# What does an antibody need to grip a small helical protein?

The surface this antibody covers is mostly helical: two neighboring helices, the turn between them, and the nearby start of the chain. It mixes leucines with acidic and polar side chains, and belongs to a cytoplasmic protein from Pseudomonadota.

Target sequence: MKPEDLHRLVTMQMPYGKYKGRLLADLPGNYLNWFAREGFPPGEIGRLLALMQELDHNGLKPLLDPLRVPGQR

Starting antibody variable domains: VH: QVQLVQSGAEVKKPGSSVKVSCKASGYTFTSYSIHWVRQAPGQGLEWMGIIFTLTRLTYYNQRFKGRVTITADESTSTAYMELSSLRSEDTAVYYCARTGEYEPVLLYWGQGTLVTVSS VL: DIVMTQTPLSLSVTPGQPASISCRSSQSLLWAIGDTELHWYLQKPGQSPQLLIYKVSNRASGVPDRFSGSGSGTDFTLKISRVEAEDVGVYYCMQSRLTPFTFGQGTKLEIK

The two are predicted to dock like this:
Amino acid sequence: MKPEDLHRLVTMQMPYGKYKGRLLADLPGNYLNWFAREGFPPGEIGRLLALMQELDHNGLKPLLDPLRVPGQR
Amino acid sequence: QVQLVQSGAEVKKPGSSVKVSCKASGYTFTSYSIHWVRQAPGQGLEWMGIIFTLTRLTYYNQRFKGRVTITADESTSTAYMELSSLRSEDTAVYYCARTGEYEPVLLYWGQGTLVTVSS
Amino acid sequence: DIVMTQTPLSLSVTPGQPASISCRSSQSLLWAIGDTELHWYLQKPGQSPQLLIYKVSNRASGVPDRFSGSGSGTDFTLKISRVEAEDVGVYYCMQSRLTPFTFGQGTKLEIK
């Protein structure tokens, strides 16, 4: 994983599914856990969802705050 | 039961490197991050860094100026901390610690590894 | 870096008496409503540190209810309502709001 991947969590929107259009960083924990149980999608979106799930599960979402644009969240 | 078992004490010369291991058991290794914390004799606790064991993302305390490297081996459920260019002030007990579920706390701690740096 | 300042650095208490330890941060530790990233640890003599209190006021599993935490923003307190001999050790506050995560200098609690 690279530092720019963290920035992508606060800039990239979920491209499909129940929370389409929501920032990856704002996805609900139970939704992320569903992917962890059933499998993350292939490609970049799956890699970023895995990173987001790991941050959330370890209580470390606050690490994203310095990367957010003002007024976000 | 969650357990973190660290490698044994080491005596090192200035300018060398040390690599401390932290073997985890009793849980799914890739579900929880591992932190490293050190404590010089008679001193307080100093956070060195964290590894996210699934994605391998690392954050380091910049106080160490790139001298610290944290890695993880999923196949052995073991995290490692390597500190290079050792100085006498690096003499400390080095701890690994596992995070809590959904809480960014140091919930389970290894027993500590004394690293002594002397000429 | 967020600087964590504990007072006092040393505390000598008669058994059965209360104790209070202050921790101040150089920046707010508030992340979200109800979510302030301040934690307390105890290191008993010869042992690894152990978690006491997380997110200001939540006792970790197995921690007696004579330990309580309070505070907000930048000003936090750990209280022990009645100190017991087993409470001897060094108490550290820690913030996990921003990297590097930082600890206070520690407060050594001794029995008089």

Numbering runs sequentially along each chain, without an antibody scheme. Every structure and binding outcome here is a computer prediction, with nothing measured at the bench. Each round alters the working design, the best one so far.

## Heavy-chain S33A

Heavy-chain S33 hydrogen-bonds to target N58 through backbone and side chain. How does binding shift, if at all, with alanine?

Predicted binding hardly shifts. The backbone bond survives, suggesting that the hydroxyl is dispensable. The working design stays unchanged.

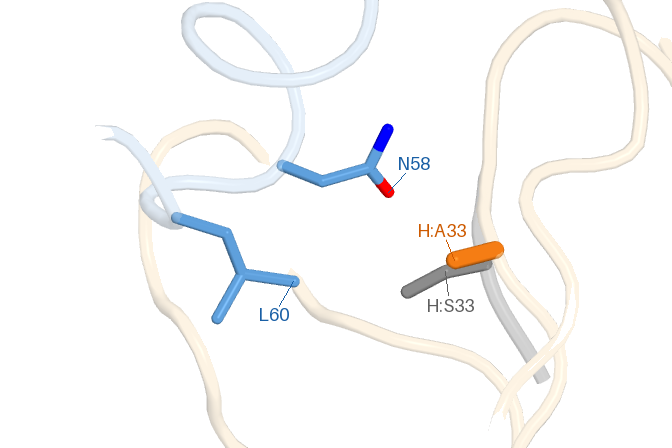
Heavy-chain S33A, with the old side chain gray, the new one orange, and target N58 and L60 blue. Only one of the repeated predictions is pictured each time, with dashes for its possible hydrogen bonds; only those that persist from model to model count as bonds in the text.

## Heavy-chain S31H+Y102E

The backbone of heavy-chain S31 bonds to target H57. Heavy-chain Y102 hydrogen-bonds to target N33, lies against D56 and H57, and pairs backbones with H57. Is this variant better, worse or equivalent?

Far worse, by prediction, with no reliable placement on the target. Glutamate may be repelled by target D56, but either change could be responsible.

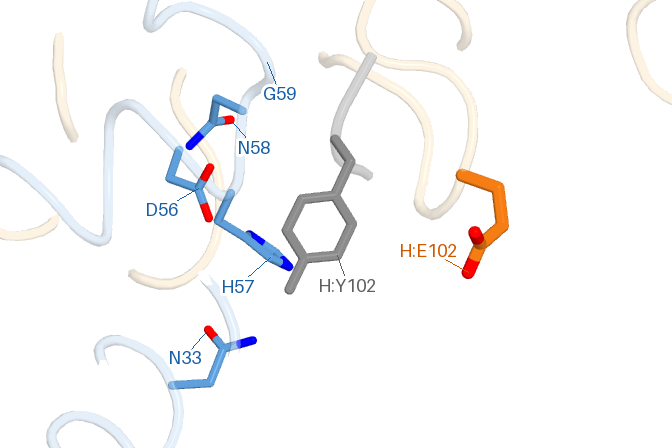
Heavy-chain Y102E, overlaid on the earlier pose near target N33, D56 and H57.

## Heavy-chain F52M

Heavy-chain F52 nestles among target E54, L55, L60 and L63. Would you expect methionine to strengthen, weaken or preserve binding?

It weakens binding, by this estimate, and the complex becomes uncertain. A flexible chain probably fills this leucine-rich patch less well than a rigid ring.

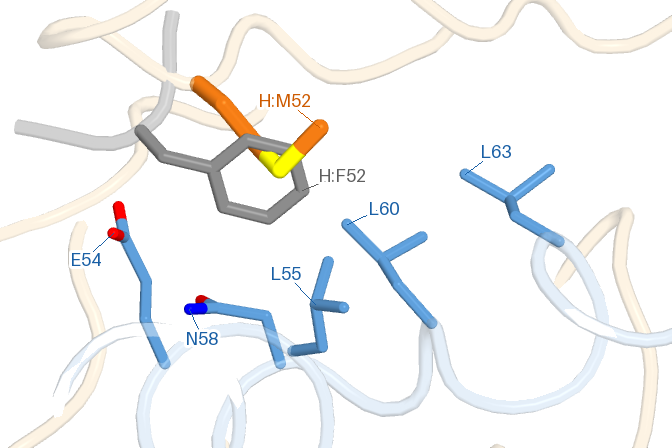
Heavy-chain F52M among target E54, L55, L60 and L63.

## Heavy-chain L57W+E101K

Heavy-chain L57 touches target L6 and L51, while heavy-chain E101 contacts and hydrogen-bonds to target H57. How does this variant compare with the working design?

It is predicted to bind about as well, and is not kept. Tryptophan adds target M1, and lysine still touches H57 without the hydrogen bond. Both positions seem tolerant, unless their effects cancel.

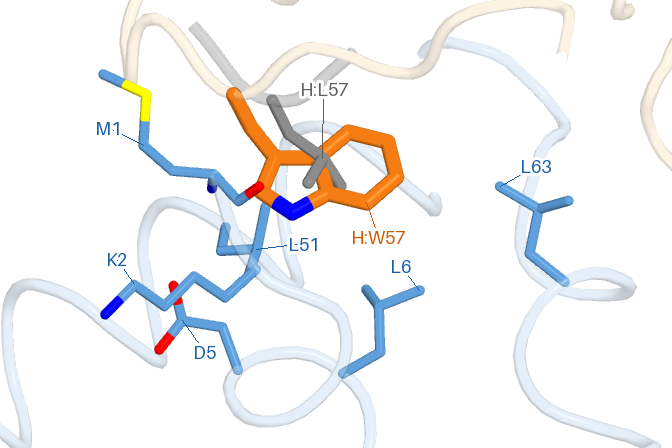
Heavy-chain L57W near target M1, L6 and L51.

## Heavy-chain Y102Q

Heavy-chain Y102 spans target N33, D56 and H57. Can glutamine be regarded as beneficial?

No, it is predicted to be detrimental, and its contacts cannot be trusted. Glutamine can hydrogen-bond, but probably lacks the reach and broad face of tyrosine.

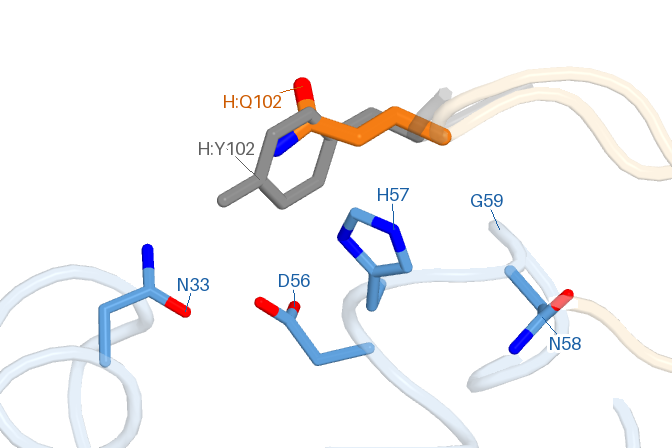
Heavy-chain Y102Q beside target N33, D56 and H57.

## Heavy-chain Y32I+S33T

Heavy-chain Y32 rests on target H57, and heavy-chain S33 bonds to target N58. Which way, if any, does binding move?

Sharply downward in the prediction, leaving no dependable pose. Side chains that branch close to the backbone may crowd this loop, and losing the ring may also matter.

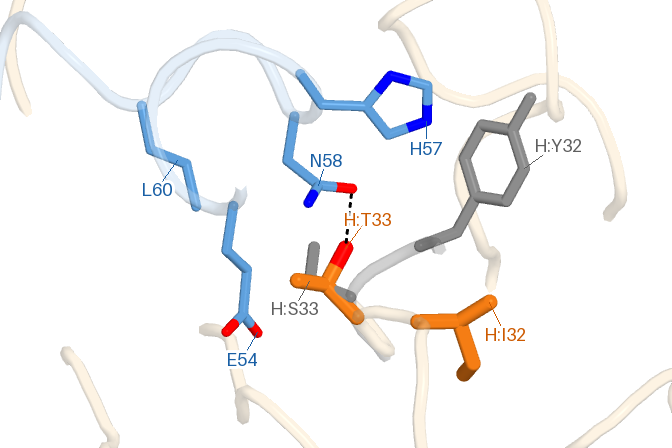
Heavy-chain Y32I+S33T near target H57 and N58.

## Heavy-chain L54W+L57F

The backbone of heavy-chain L54 bonds to target E54, and heavy-chain L57 meets target L6 and L51. Do two aromatics make a better, worse or equivalent binder?

A much worse predicted binder, whose placement is unclear. Since heavy-chain position 57 accepts tryptophan in another pairing, bulk at 54 is the likelier cause, though it is not tested alone.

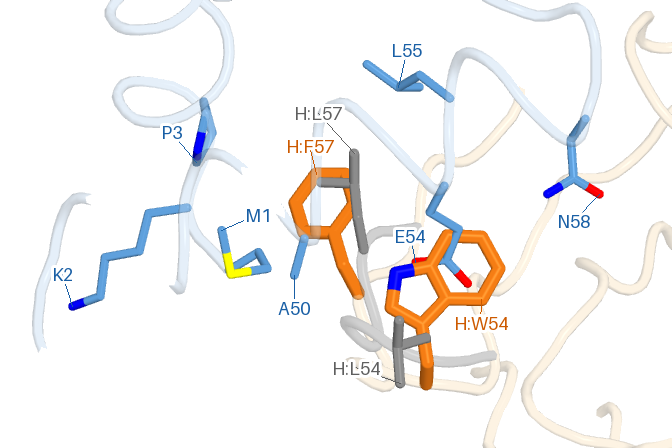
Heavy-chain L54W+L57F, overlaid on the earlier pose near target M1, A50 and E54.

## Light-chain E37L+T99L

Light-chain E37 and T99 only graze target P62 and L63, respectively. What is your estimate: stronger, weaker or preserved binding?

Stronger, as computed, and both changes enter the working design. Light-chain L37 now sits against target P62, and L99 against target L63, which heavy-chain Y59 releases. Leucines plausibly suit this nonpolar patch better than an acid and a hydroxyl.

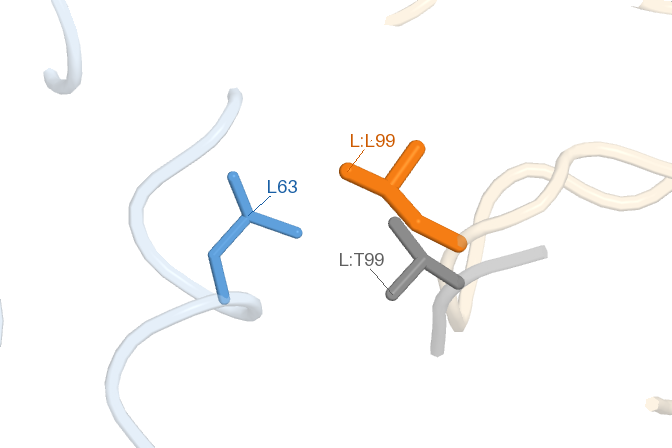
Light-chain T99L beside target L63.

## Heavy-chain Y59V + light-chain I33N

Heavy-chain Y59 leans on target L6, while light-chain I33 has no consistent partner on the target. How does the variant bind by comparison?

Much more tightly, by prediction, so both changes carry forward. Neither new residue holds a steady contact with the target, so the contacts do not explain the gain.

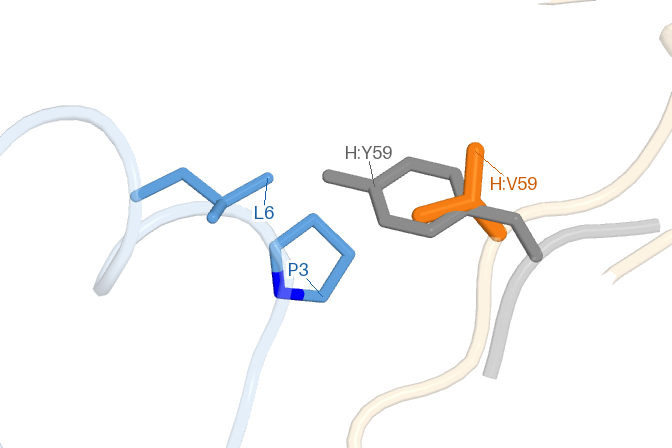
Heavy-chain Y59V near target P3 and L6.

## Light-chain W31A

Light-chain W31 covers target K61 and P62 and hydrogen-bonds to D65. Is alanine beneficial here?

Yes, it is predicted to help, and it is kept. Alanine still touches P62. New hydrogen bonds join the light-chain A32 backbone to target D65, light-chain R97 to the target P62 backbone, and the heavy-chain S31 backbone to target N58. Removing the ring may let the loops settle closer.

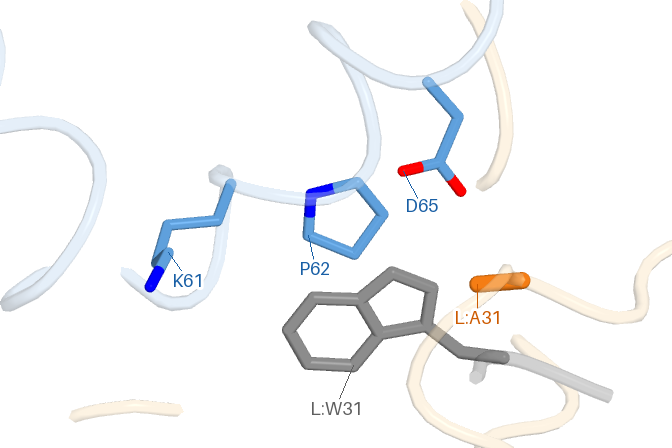
Light-chain W31A beside target K61, P62 and D65.

## Heavy-chain S31Q+E103N

The heavy-chain S31 backbone bonds to target H57 and N58, while heavy-chain E103 skims target N58 and G59. Does binding shift?

Not appreciably in the prediction, so the working design stands. The contacts persist, probably because backbone bonds and glancing touches ask little of these side chains.

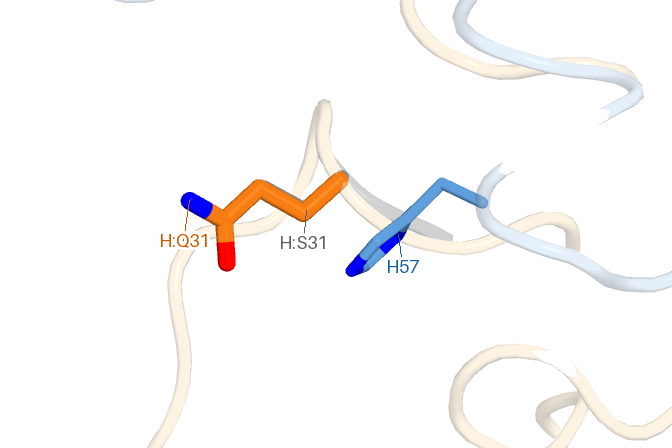
Heavy-chain S31Q near target H57.

## Heavy-chain T55Q+T99Q

Heavy-chain T55 touches target M1, A50, L51 and E54, bonding to E54 through backbone and hydroxyl. Heavy-chain T99 abuts target N58. Better, worse or equivalent with glutamines?

Far worse, as modelled. Heavy-chain Q55 loses the side-chain bond and packing with E54. Heavy-chain Q99 bonds to the target N58 backbone and reaches L60, but heavy-chain P104 and light-chain F101 lose that leucine. The longer side chains may disrupt a snug fit.

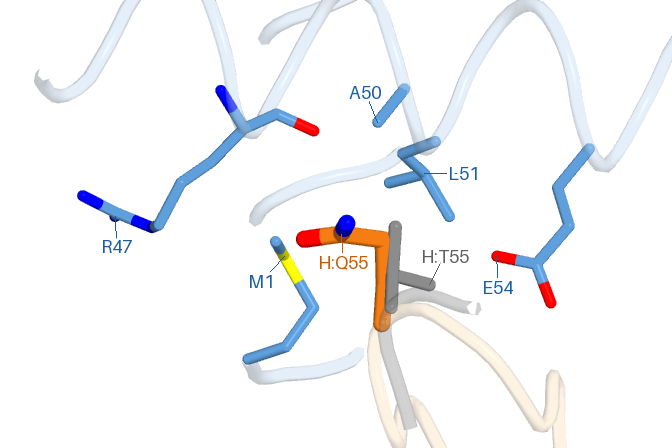
Heavy-chain T55Q among target M1, A50, L51 and E54.

## Heavy-chain T53Y+Y102N

The heavy-chain T53 backbone bonds to target E54, and heavy-chain Y102 engages target N33, D56 and H57. Would this pair strengthen, weaken or preserve binding?

It weakens binding greatly, by this estimate. Both positions keep their backbone bonds, and asparagine adds one to the target D56 backbone. However, the link to target N33 and the ring's packing vanish, which probably contributes, as may the bulk at heavy-chain 53.

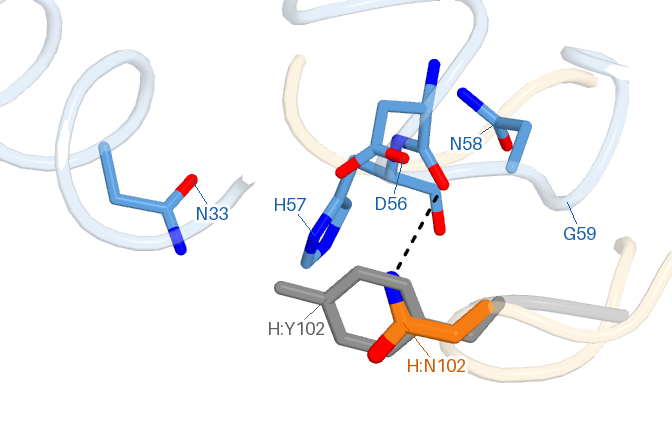
Heavy-chain Y102N beside target N33, D56 and H57.

## Heavy-chain T30R

Heavy-chain T30 only brushes target E54. How does arginine compare?

It is expected to bind much as the working design does, and is not adopted. Arginine also just brushes E54, apparently too peripheral to form a salt bridge.

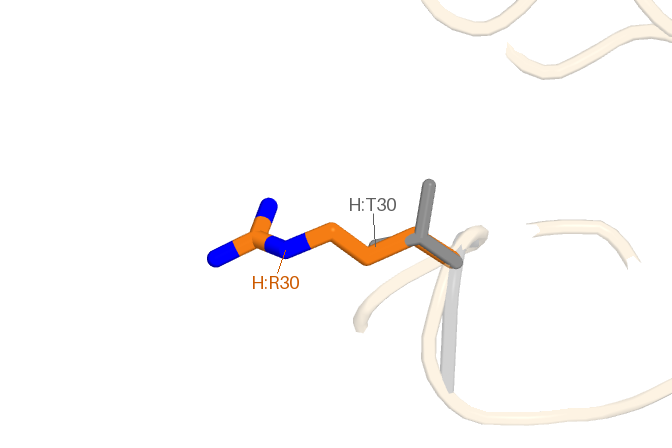
Heavy-chain T30R, with no target residue near enough to draw.

## Heavy-chain L54I+Y102H

Heavy-chain L54 touches target E54 and bonds to it through the backbone, while heavy-chain Y102 bridges target N33, D56 and H57. Are these changes beneficial?

No, predicted binding suffers. Isoleucine retains the leucine's contacts. Histidine holds target H57 and bonds to the D56 backbone but misses N33, and heavy-chain S31 and S33 lose hydrogen bonding. The shorter ring is a plausible cause, though not isolated.

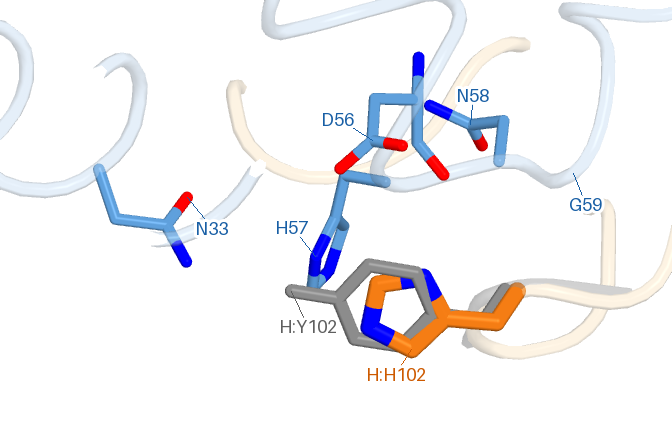
Heavy-chain Y102H beside target N33, D56 and H57.

## Heavy-chain Y102V

Heavy-chain Y102 lies across target D56 and H57 and reaches N33. How does binding respond to valine?

The prediction shifts downward. Valine keeps target H57 but loses N33 and D56, and heavy-chain S31 and E101 stop hydrogen-bonding to H57. Hydrophobicity alone seems insufficient here.

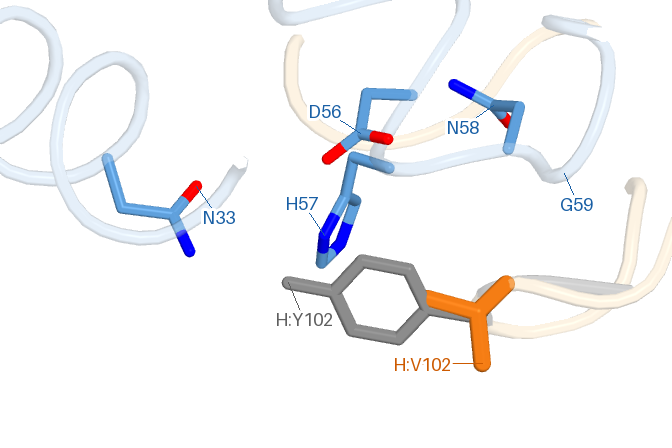
Heavy-chain Y102V beside target N33, D56 and H57.

## Heavy-chain S33Y + light-chain N33W

Heavy-chain S33 bonds to target N58, and light-chain N33 scarcely reaches target P62. Is the variant better, worse or equivalent?

Far worse, as computed, without a trustworthy pose. Heavy-chain 33 accepts alanine, while pairs containing threonine or tyrosine there fare badly. That suggests limited room, although the accompanying changes may share the blame.

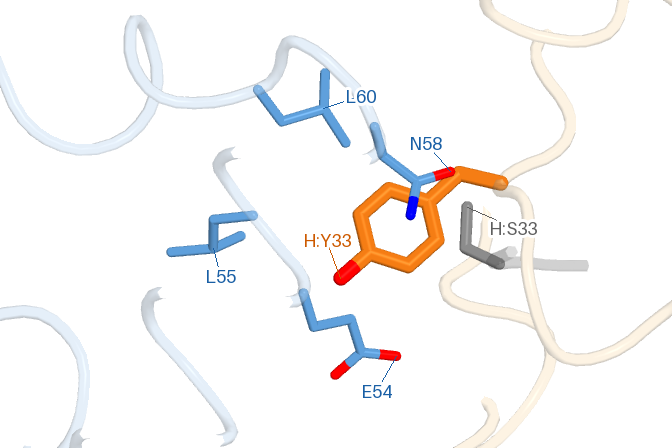
Heavy-chain S33Y near target E54, L55, N58 and L60.

## What this target wants

The best design carries heavy-chain Y59V and light-chain W31A+I33N+E37L+T99L. It is predicted to bind far better than the start, with a confidently modelled interface.

Its sequence: VH: QVQLVQSGAEVKKPGSSVKVSCKASGYTFTSYSIHWVRQAPGQGLEWMGIIFTLTRLTVYNQRFKGRVTITADESTSTAYMELSSLRSEDTAVYYCARTGEYEPVLLYWGQGTLVTVSS VL: DIVMTQTPLSLSVTPGQPASISCRSSQSLLAANGDTLLHWYLQKPGQSPQLLIYKVSNRASGVPDRFSGSGSGTDFTLKISRVEAEDVGVYYCMQSRLLPFTFGQGTKLEIK

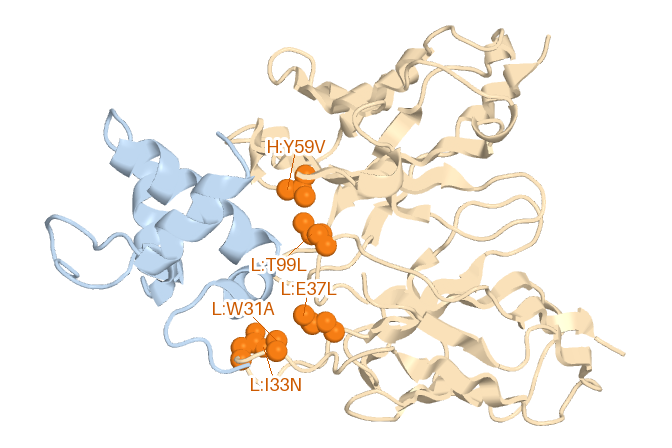
The final complex, with the target pale blue, the antibody pale orange, and side chains that differ from the start as orange spheres.

On the heavy chain, the predictions favor F52 against the target's leucines and Y102 across target N33, D56 and H57. They also favor the backbone of heavy-chain 53 to 55, with the T55 hydroxyl, around target E54, and compact residues at heavy-chain 33 and 99 beside target N58, though this evidence comes largely from paired changes.

On the light chain, they favor leucines at 37 and 99 against target P62 and L63, and a small alanine at 31, with R97 keeping its salt bridge to target D65. Heavy-chain V59 and light-chain N33 are favored as a pair, for reasons that remain unclear.

The predictions argue against replacing heavy-chain F52 or Y102 and, more tentatively, against adding bulk at heavy-chain 33, 53 to 55, or 99.